The surface we are looking at belongs to a putative 4-hydroxy-4-methyl-2-oxoglutarate aldolase from Burkholderia multivorans. It is a patch of strands and loops where a phenylalanine and several leucines lie among charged side chains and small residues with accessible backbone. Covering it is a nanobody of 126 residues. None of these designs has been made or assayed, so every structure and every effect on binding is a prediction.

Here is the target: MTFATTDLCDAHEDKLAAGTLRVLQPALRPYGGAARFAGPAATLKVFEDNTLVRAALEQDGGGRVLVVDGGASLRCALVGGNLGALAEKNGWAGIVVHGCVRDAAELRECKVGVLALATHPRKSDKRGAGERDVPVTVLGTRIAPGEWIYADDDGVLVSATSLT

And here is the starting nanobody: EVQLVESGGGLVQPGGSLRLSCAASGRIIIILAMAWYRQAPGKGRELVAGIWEGGGTVYADSVKGRFTISRDNAKNTLYLQMNSLRPEDTAVYYCVARVLQPDEAIPGYNLVYEYWGQGTLVTVSS

Backbone model:
């Protein structure tokens, strides 16, 4: 199924006005091998600790997008090349990181979407901290579990319902 | 441009309480997250507590149940209520904010910046 974020915005101006379709602030950069991806959100709230990120990606993705709210931390990476490969293996459409990634060259070769604020060469902690399946906030936009992510070169949309 | 000013540190007896404050000012689109870190003598900085724009929080295991992070969005002020203080809580406490600001080099783009305060000393001693 093919979409364009520009077309979705043009077709759903009523949802934009109502707030059930939102556009993320333009601050995420692409690191993955898929420039276009979409799926319902699975959400994580973590802070400089990627234990739950690994645990989520070890599960069947079912075409979901993992939204990792790392509190916009720029001090370590939450996703590296091994987790990008794991996401591809397990059928995730993409990963949106409110924080940093690493292993950019390896992530580019994974056939999944990966968006993040920046890269950072340091790894995160593995203390098992965080919450899963809770509403998160990315760049000022609230994202609840199950809401739909649509991403391409022109931006990232969050929709309360599927638009396709 | 963005400044973080901590206050509320001091000397307190074990079992006592303190409330730290951190006021943020300057050019800010969104404060995406704020946090308290601490650094004891001879040790690295460690996360104490963090709070997201949406109100979610995270705490270090060592302070859960004793410390409470909160934020007054109208005043752009972060708080840390510290109860049941122990000598091992002695440290310099730093306020950190992650803010969205316009990219001055690329119009129409935004960047996330991390700002640190100067720190406030908390001493827990008999």
């Amino acid at each position: 199924m093919t979409f364009a974020t520009t077309d979705l915005c043009d077709a759903h101006e009523d949802k934009l006005a109502a707030g059930t379709l939102r556009v993320l602030q333009p601050a995420l950069r692409p690191y993955g091998g898929a420039a276009r991806f979409a799926g319902p959100a699975a959400t994580l709230k973590v802070f400089e600790d990627n234990t739950l990120v690994r645990a989520a990606l070890e599960q069947d993705g079912g075409g979901r997008v993992l939204v990792v709210d790392g509190g916009a931390s720029l001090r370590c990476a939450l996703v590296g090349g091994n987790l990008g490969a794991l996401a591809e293996k397990n059928g995730w459409a993409g990963i949106v990181v409110h924080g940093c990634v690493r292993d950019a060259a390896e992530l580019r070769e994974c056939k999944v979407g990966v968006l993040a604020l920046a890269t950072h060469p340091r790894k995160s902690d593995k203390r098992g901290a965080g919450e899963r399946d809770v509403p998160v906030t990315v760049l000022g936009t609230r994202i609840a579990p199950g809401e739909w992510i649509y991403a391409d070169d022109d931006g990232v949309l969050v929709s309360a319902t599927s638009l396709t | 441009e963005v400044q973080l000013v901590e206050s509320g540190g001091g000397l307190v007896q074990p079992g006592g309480s303190l409330r730290l404050s951190c006021a943020a000012s300057g050019r800010i689109i969104i404060i995406l997250a704020m946090a308290w870190y601490r650094q004891a003598p001879g040790k690295g900085r460690e996360l104490v507590a963090g709070i997201w724009e949406g109100g979610g929080t995270v705490y270090a295991d060592s302070v859960k149940g004793r410390f409470t992070i909160s934020r007054d969005n109208a005043k752009n002020t972060l708080y840390l209520q510290m109860n049941s203080l122990r000598p091992e809580d002695t440290a310099v406490y730093y306020c950190v904010a992650r803010v969205l600001q316009p990219d001055e080099a690329i119009p129409g783009y935004n960047l996330v910046y991390e700002y640190w305060g100067q720190g406030t000393l908390v001493t827990v001693s008999s």

Numbering runs sequentially along each chain, without an antibody scheme. Each step alters the incumbent, our best design so far.

We begin with V58→H/Y109→R, and predicted affinity is higher. In CDR2, histidine rests against the target's F47, as valine did. In CDR3, a tyrosine grazing the target's P26 becomes an arginine near its positively charged R29. These contacts offer no obvious explanation, and we cannot credit either swap alone. Both go forward.

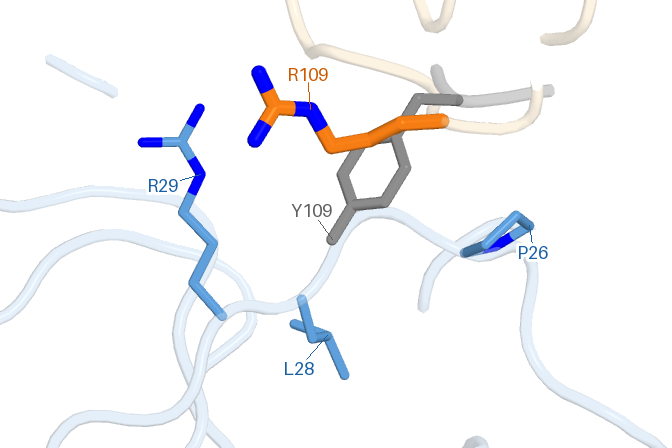
Y109→R beside target residues P26, L28 and R29, with the old side chain gray, the new one orange and the target blue. Only one of the repeated predictions is pictured each time, with dashes for its possible hydrogen bonds; the text follows the consensus of the predictions, so the two can differ.

With G54→D, the modelled interaction gets stronger. This CDR2 glycine only brushed the target's T137, whereas aspartate forms a salt bridge with its K45. Giving that lysine an opposite charge probably accounts for the gain, and we keep the swap.

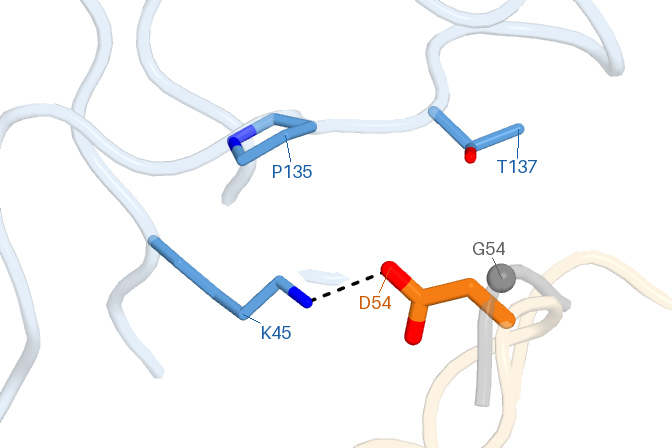
G54→D with target residues K45, P135 and T137.

Next is W52→F, and the predicted effect is positive. Both rings lie against the target's K45, V46, F47 and G71, and phenylalanine also meets its D69. The smaller ring may settle a little better in this version of CDR2. It joins the incumbent.

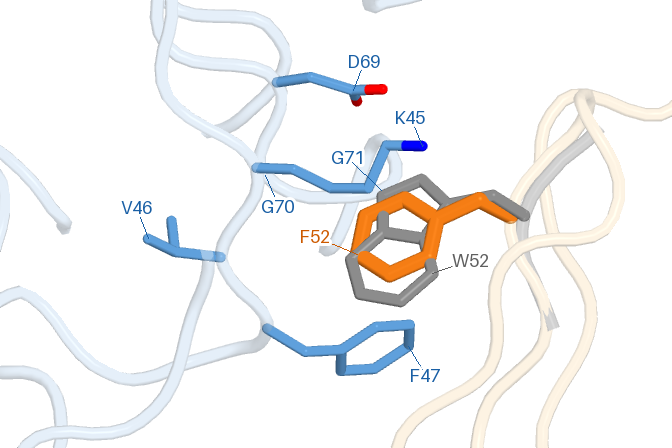
W52→F among target residues K45, V46, F47, D69 and G71.

V112→Y makes predicted affinity much lower. The CDR3 valine touches the target's L117. Tyrosine keeps that contact, reaches the target's L74 and A72, and bonds to the A72 backbone, but the binder's N110 loses its backbone hydrogen bond to target P26. Perhaps the large ring makes its contacts by displacing the loop. Valine stays.

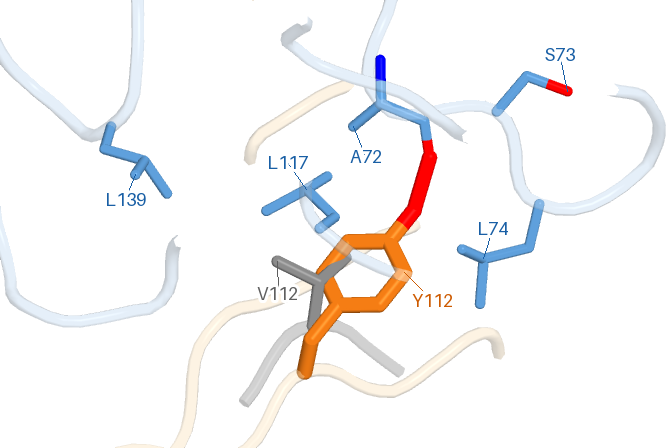
V112→Y with target residues A72, L74 and L117.

After N110→P, predicted affinity is essentially unchanged. This CDR3 asparagine hydrogen-bonds to the target's Q25 and, backbone to backbone, to its P26. Proline simply leans on P26, while the binder's R109 moves clear of target R29. Those changes may offset one another, and the incumbent stands.

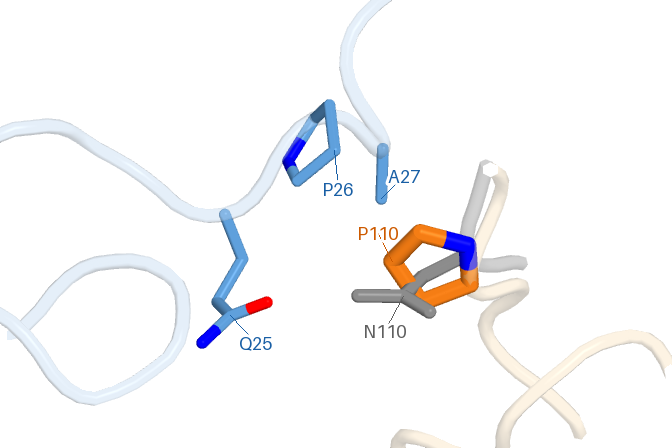
N110→P with target residues Q25, P26 and A27.

Back in CDR2, E53→D weakens the modelled interaction. Both acids touch the target's T137, but only glutamate hydrogen-bonds to the backbone of its G140. Aspartate carries the same charge on a chain one carbon shorter, which suggests that reach matters. We keep glutamate.

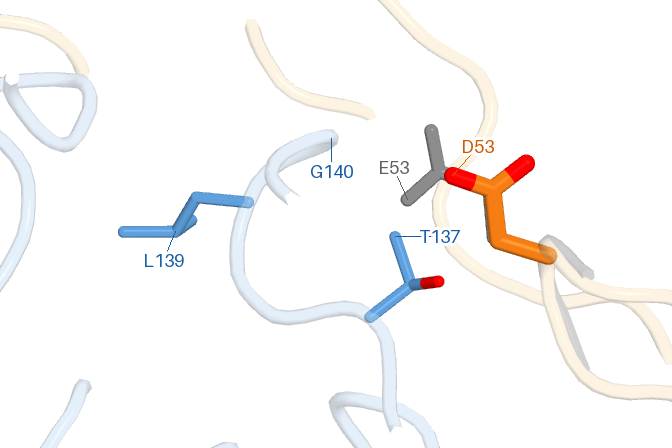
E53→D with target residues T137, L139 and G140.

In CDR1, L32→Y/A33→L has a strongly negative predicted effect. Leucine had nestled against the target's A72, H98 and L139, and alanine against its G71. With both enlarged, the nanobody can no longer be placed with confidence. Crowding is plausible, though we cannot say which swap is responsible, and neither is kept.

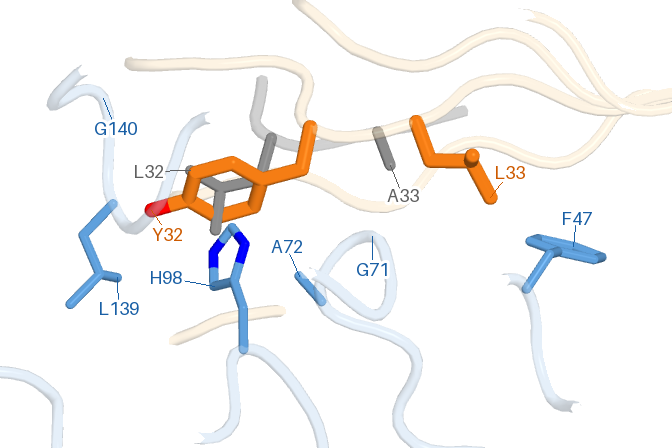
L32→Y/A33→L with target residues G71, A72, H98 and L139.

For R109→W, predicted affinity is slightly lower. Tryptophan removes the like-charge pairing with the target's R29 and spreads over its P26, A27 and L28. Elsewhere, however, CDR1 loses touch with target H98 and G71, and the binder's Y37 loses its hydrogen bond to target E48. The local gain seems to be paid for across the interface, so arginine remains.

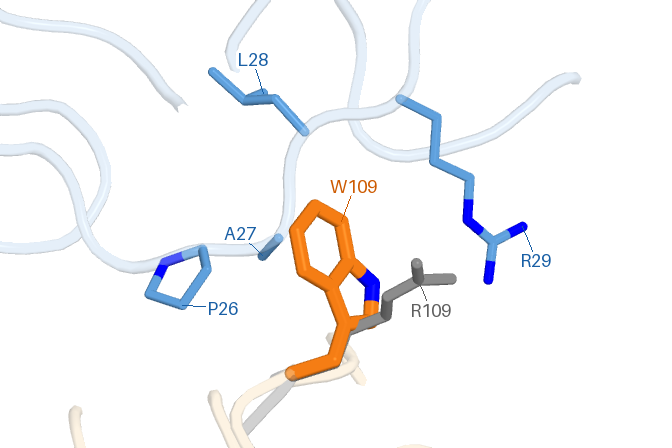
R109→W with target residues P26, A27, L28 and R29.

Now E53→L, and the modelled interaction gets much weaker. Leucine still meets the target's T137, but its hydrocarbon side chain cannot bond to the G140 backbone. CDR1 contacts fall away too, and the binder's Y37 switches its hydrogen bond from target E48 to R75. Glutamate may help set how the whole binder sits, and it stays.

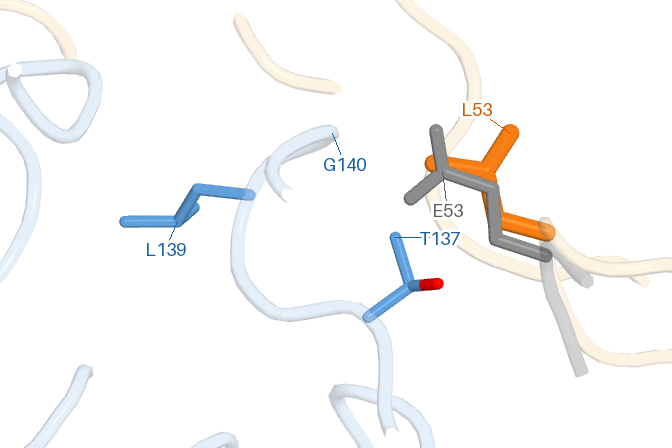
E53→L with target residues T137, L139 and G140.

A33→S raises predicted affinity. Serine preserves alanine's contact with the target's G71 and adds a hydrogen bond to that glycine's backbone. The binder's E114 also gains a bond to the backbone of target L74. A hydroxyl adds little bulk, which probably suits so close an approach to the main chain. This becomes the incumbent.

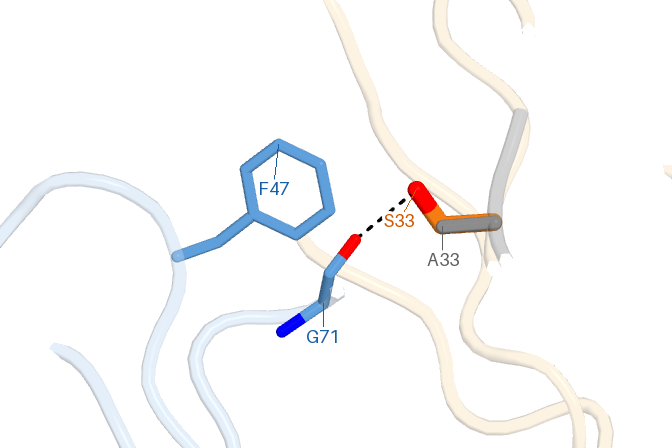
A33→S with target residues F47 and G71.

F52→W restores the original ring, and the predicted effect is about neutral. Tryptophan covers the target's K45, V46 and F47 and bonds to its D69 backbone, while the binder's E53 lets go of target T137 and G140. It looks like an even trade, so phenylalanine's earlier advantage may depend on its surroundings. We stay with phenylalanine.

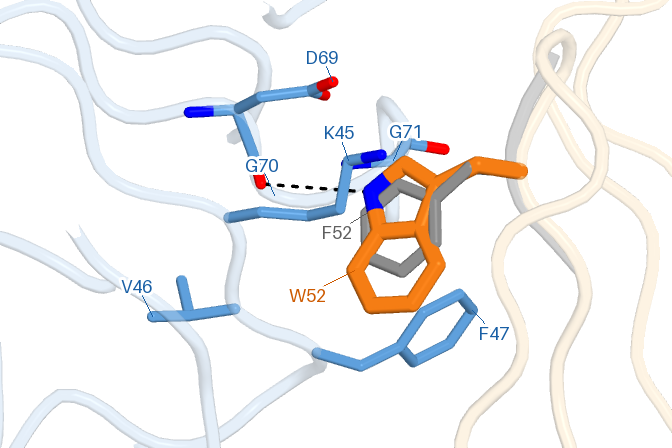
F52→W among target residues K45, V46, F47 and D69.

With E114→W, predicted affinity is far lower. This CDR3 glutamate lay against the target's L74 and bonded to its backbone. The tryptophan design has no reliable placement, so we cannot read its contacts. Added bulk or the missing bond could be the cause, and the swap is dropped.

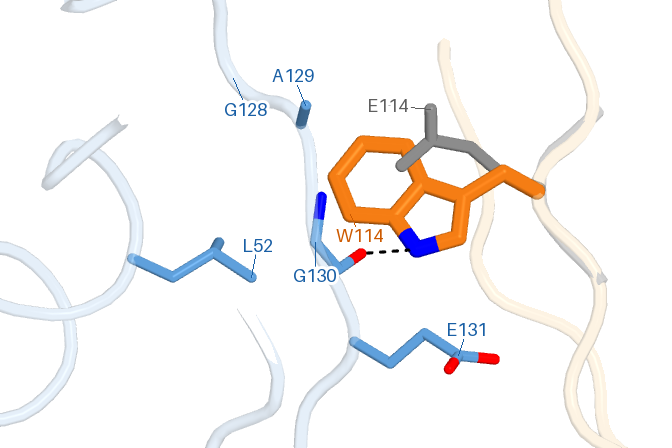
E114→W, with the old binder laid onto the new pose, near target residues L52, G128, A129, G130 and E131.

The predicted effect of V112→D is strongly negative. Where valine sat against the target's L117, aspartate scarcely reaches either that leucine or L74. A charge is costly to strip of water beside such oily groups. Taken with the tyrosine result, this suggests a site for something compact and nonpolar, and valine remains.

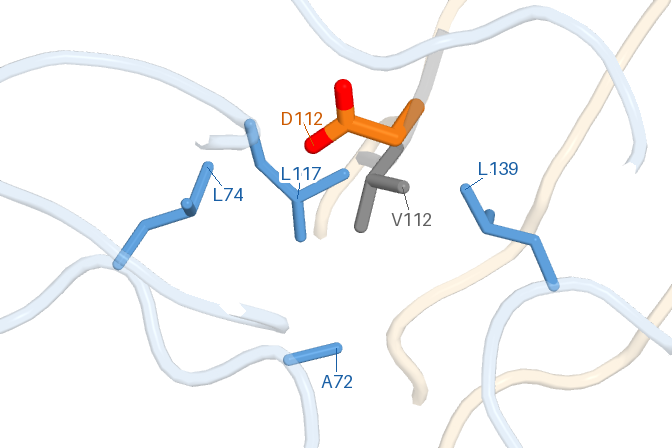
V112→D with target residues A72, L74, L117 and L139.

E53→L returns, now alongside the binder's S33, and predicted affinity is again much lower. As before, contact with the target's T137 survives, the bond to its G140 disappears, and the binder's L32 leaves target H98. The serine evidently does not compensate, and we discard the swap.

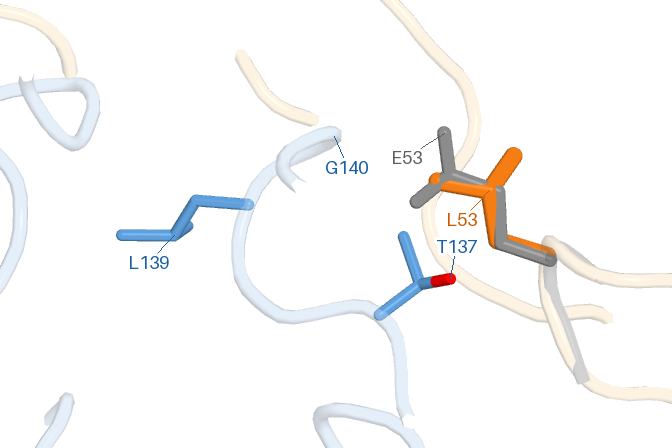
E53→L beside target residues T137, L139 and G140.

I51→Y leaves the modelled interaction about as strong as before. Either side chain at this CDR2 position only skims the target's F47, which may be why such a change in size matters so little. The incumbent is unchanged.

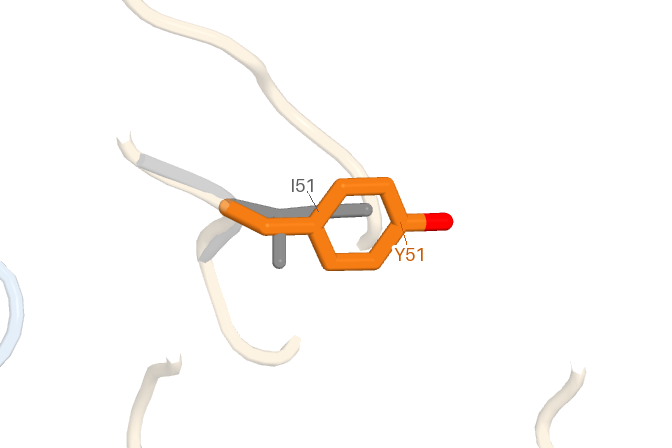
I51→Y, with no target residue close enough to draw.

With E53→S, the predicted effect is large and negative. Glutamate's hold on the target's T137 and G140 gives way to a complex whose arrangement is uncertain. Serine can form hydrogen bonds but is presumably too short here. Together with aspartate and leucine, it points to a need for both length and a polar tip, so glutamate stays.

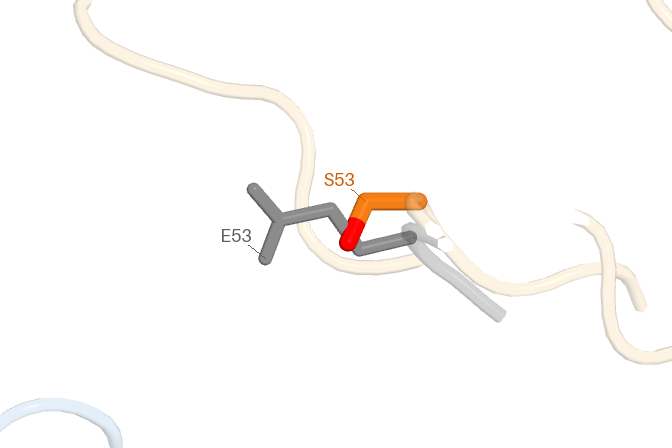
E53→S, with the old binder laid onto the new pose and no target residue close enough to draw.

I30→R lowers predicted affinity. The CDR1 isoleucine hardly touches the target's L139 and G140. Arginine settles onto G140, but the binder's E53 loses both its bond there and its contact with target T137. The two side chains may be competing for one loop, and we retain isoleucine.

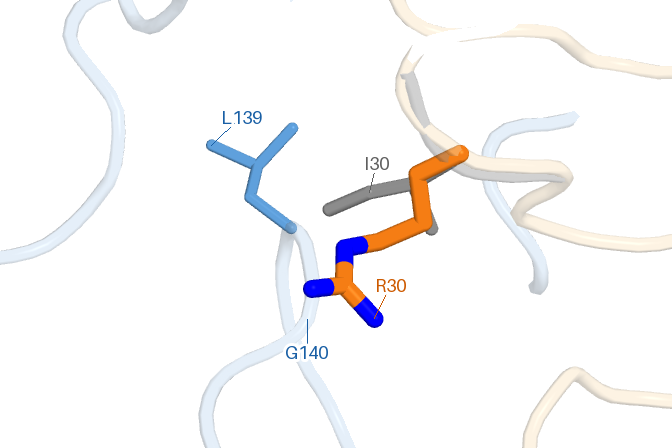
I30→R with target residues L139 and G140.

N110→P, tried on the present incumbent, again leaves predicted affinity about level. Hydrogen bonds to the target's Q25 and P26 are exchanged for contact with P26. Proline's packing and rigidity may make up for them, but with no clear gain, asparagine stays.

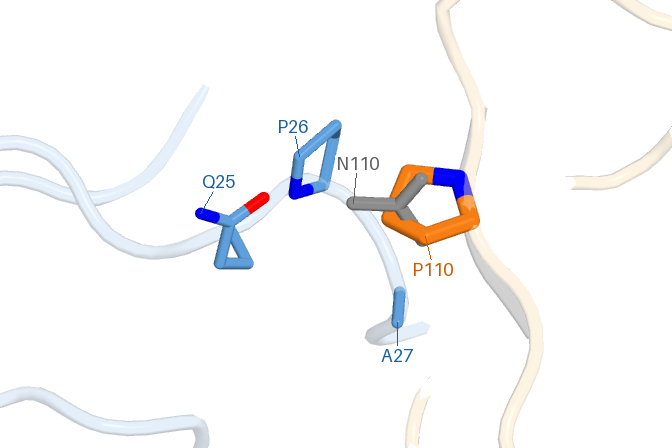
N110→P beside target residues Q25, P26 and A27.

Under F52→E/N110→I, the modelled interaction gets far weaker. Glutamate forms a salt bridge with the target's K45, but gives up the ring's contacts with V46, F47 and G71 and sits near the target's acidic D69. Isoleucine touches target Q25 and P26 without the former hydrogen bonds. Losing the ring is a plausible cause, though neither swap is tried alone. Both are set aside.

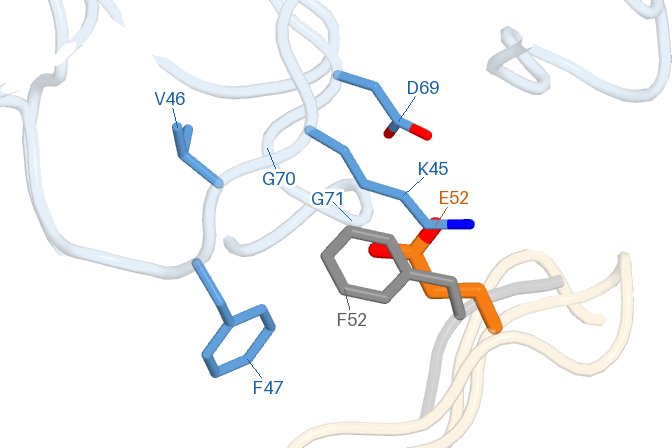
F52→E among target residues K45, V46, F47, D69 and G71.

The best design overall therefore carries A33→S/W52→F/G54→D/V58→H/Y109→R. Its predicted affinity is far higher than that of the starting nanobody, and its interface is modelled with confidence.

Here is its sequence: EVQLVESGGGLVQPGGSLRLSCAASGRIIIILSMAWYRQAPGKGRELVAGIFEDGGTHYADSVKGRFTISRDNAKNTLYLQMNSLRPEDTAVYYCVARVLQPDEAIPGRNLVYEYWGQGTLVTVSS

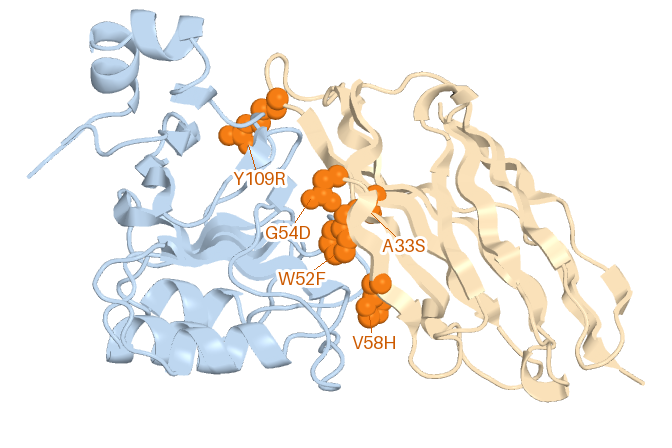
The final complex, with the target pale blue, the binder pale orange and the side chains that differ from the start as orange spheres.

So what does this target want? The predictions favor an aromatic ring at binder position 52, spread over the target's K45, V46 and F47, with an acid at 54 to pair with K45. They favor polar side chains sized to reach the target's backbone: serine at 33 for G71, glutamate at 53 for G140 and glutamate at 114 for L74. At 112, they favor a compact hydrophobic residue against the target's L117. Around these, the binder's A35, L47 and H58 meet target F47, its L32 meets target A72, H98 and L139, and its Y37 and R98 engage target E48, although no step isolates their contributions.

Binder positions 51 and 110 show some latitude. What the predictions discourage is shortening the binder's E53 or making it nonpolar, putting a large ring at 112 or 114, an acid at 112 or an arginine at 30, and enlarging 32 and 33 together. On this surface, judge each new contact by what it displaces elsewhere.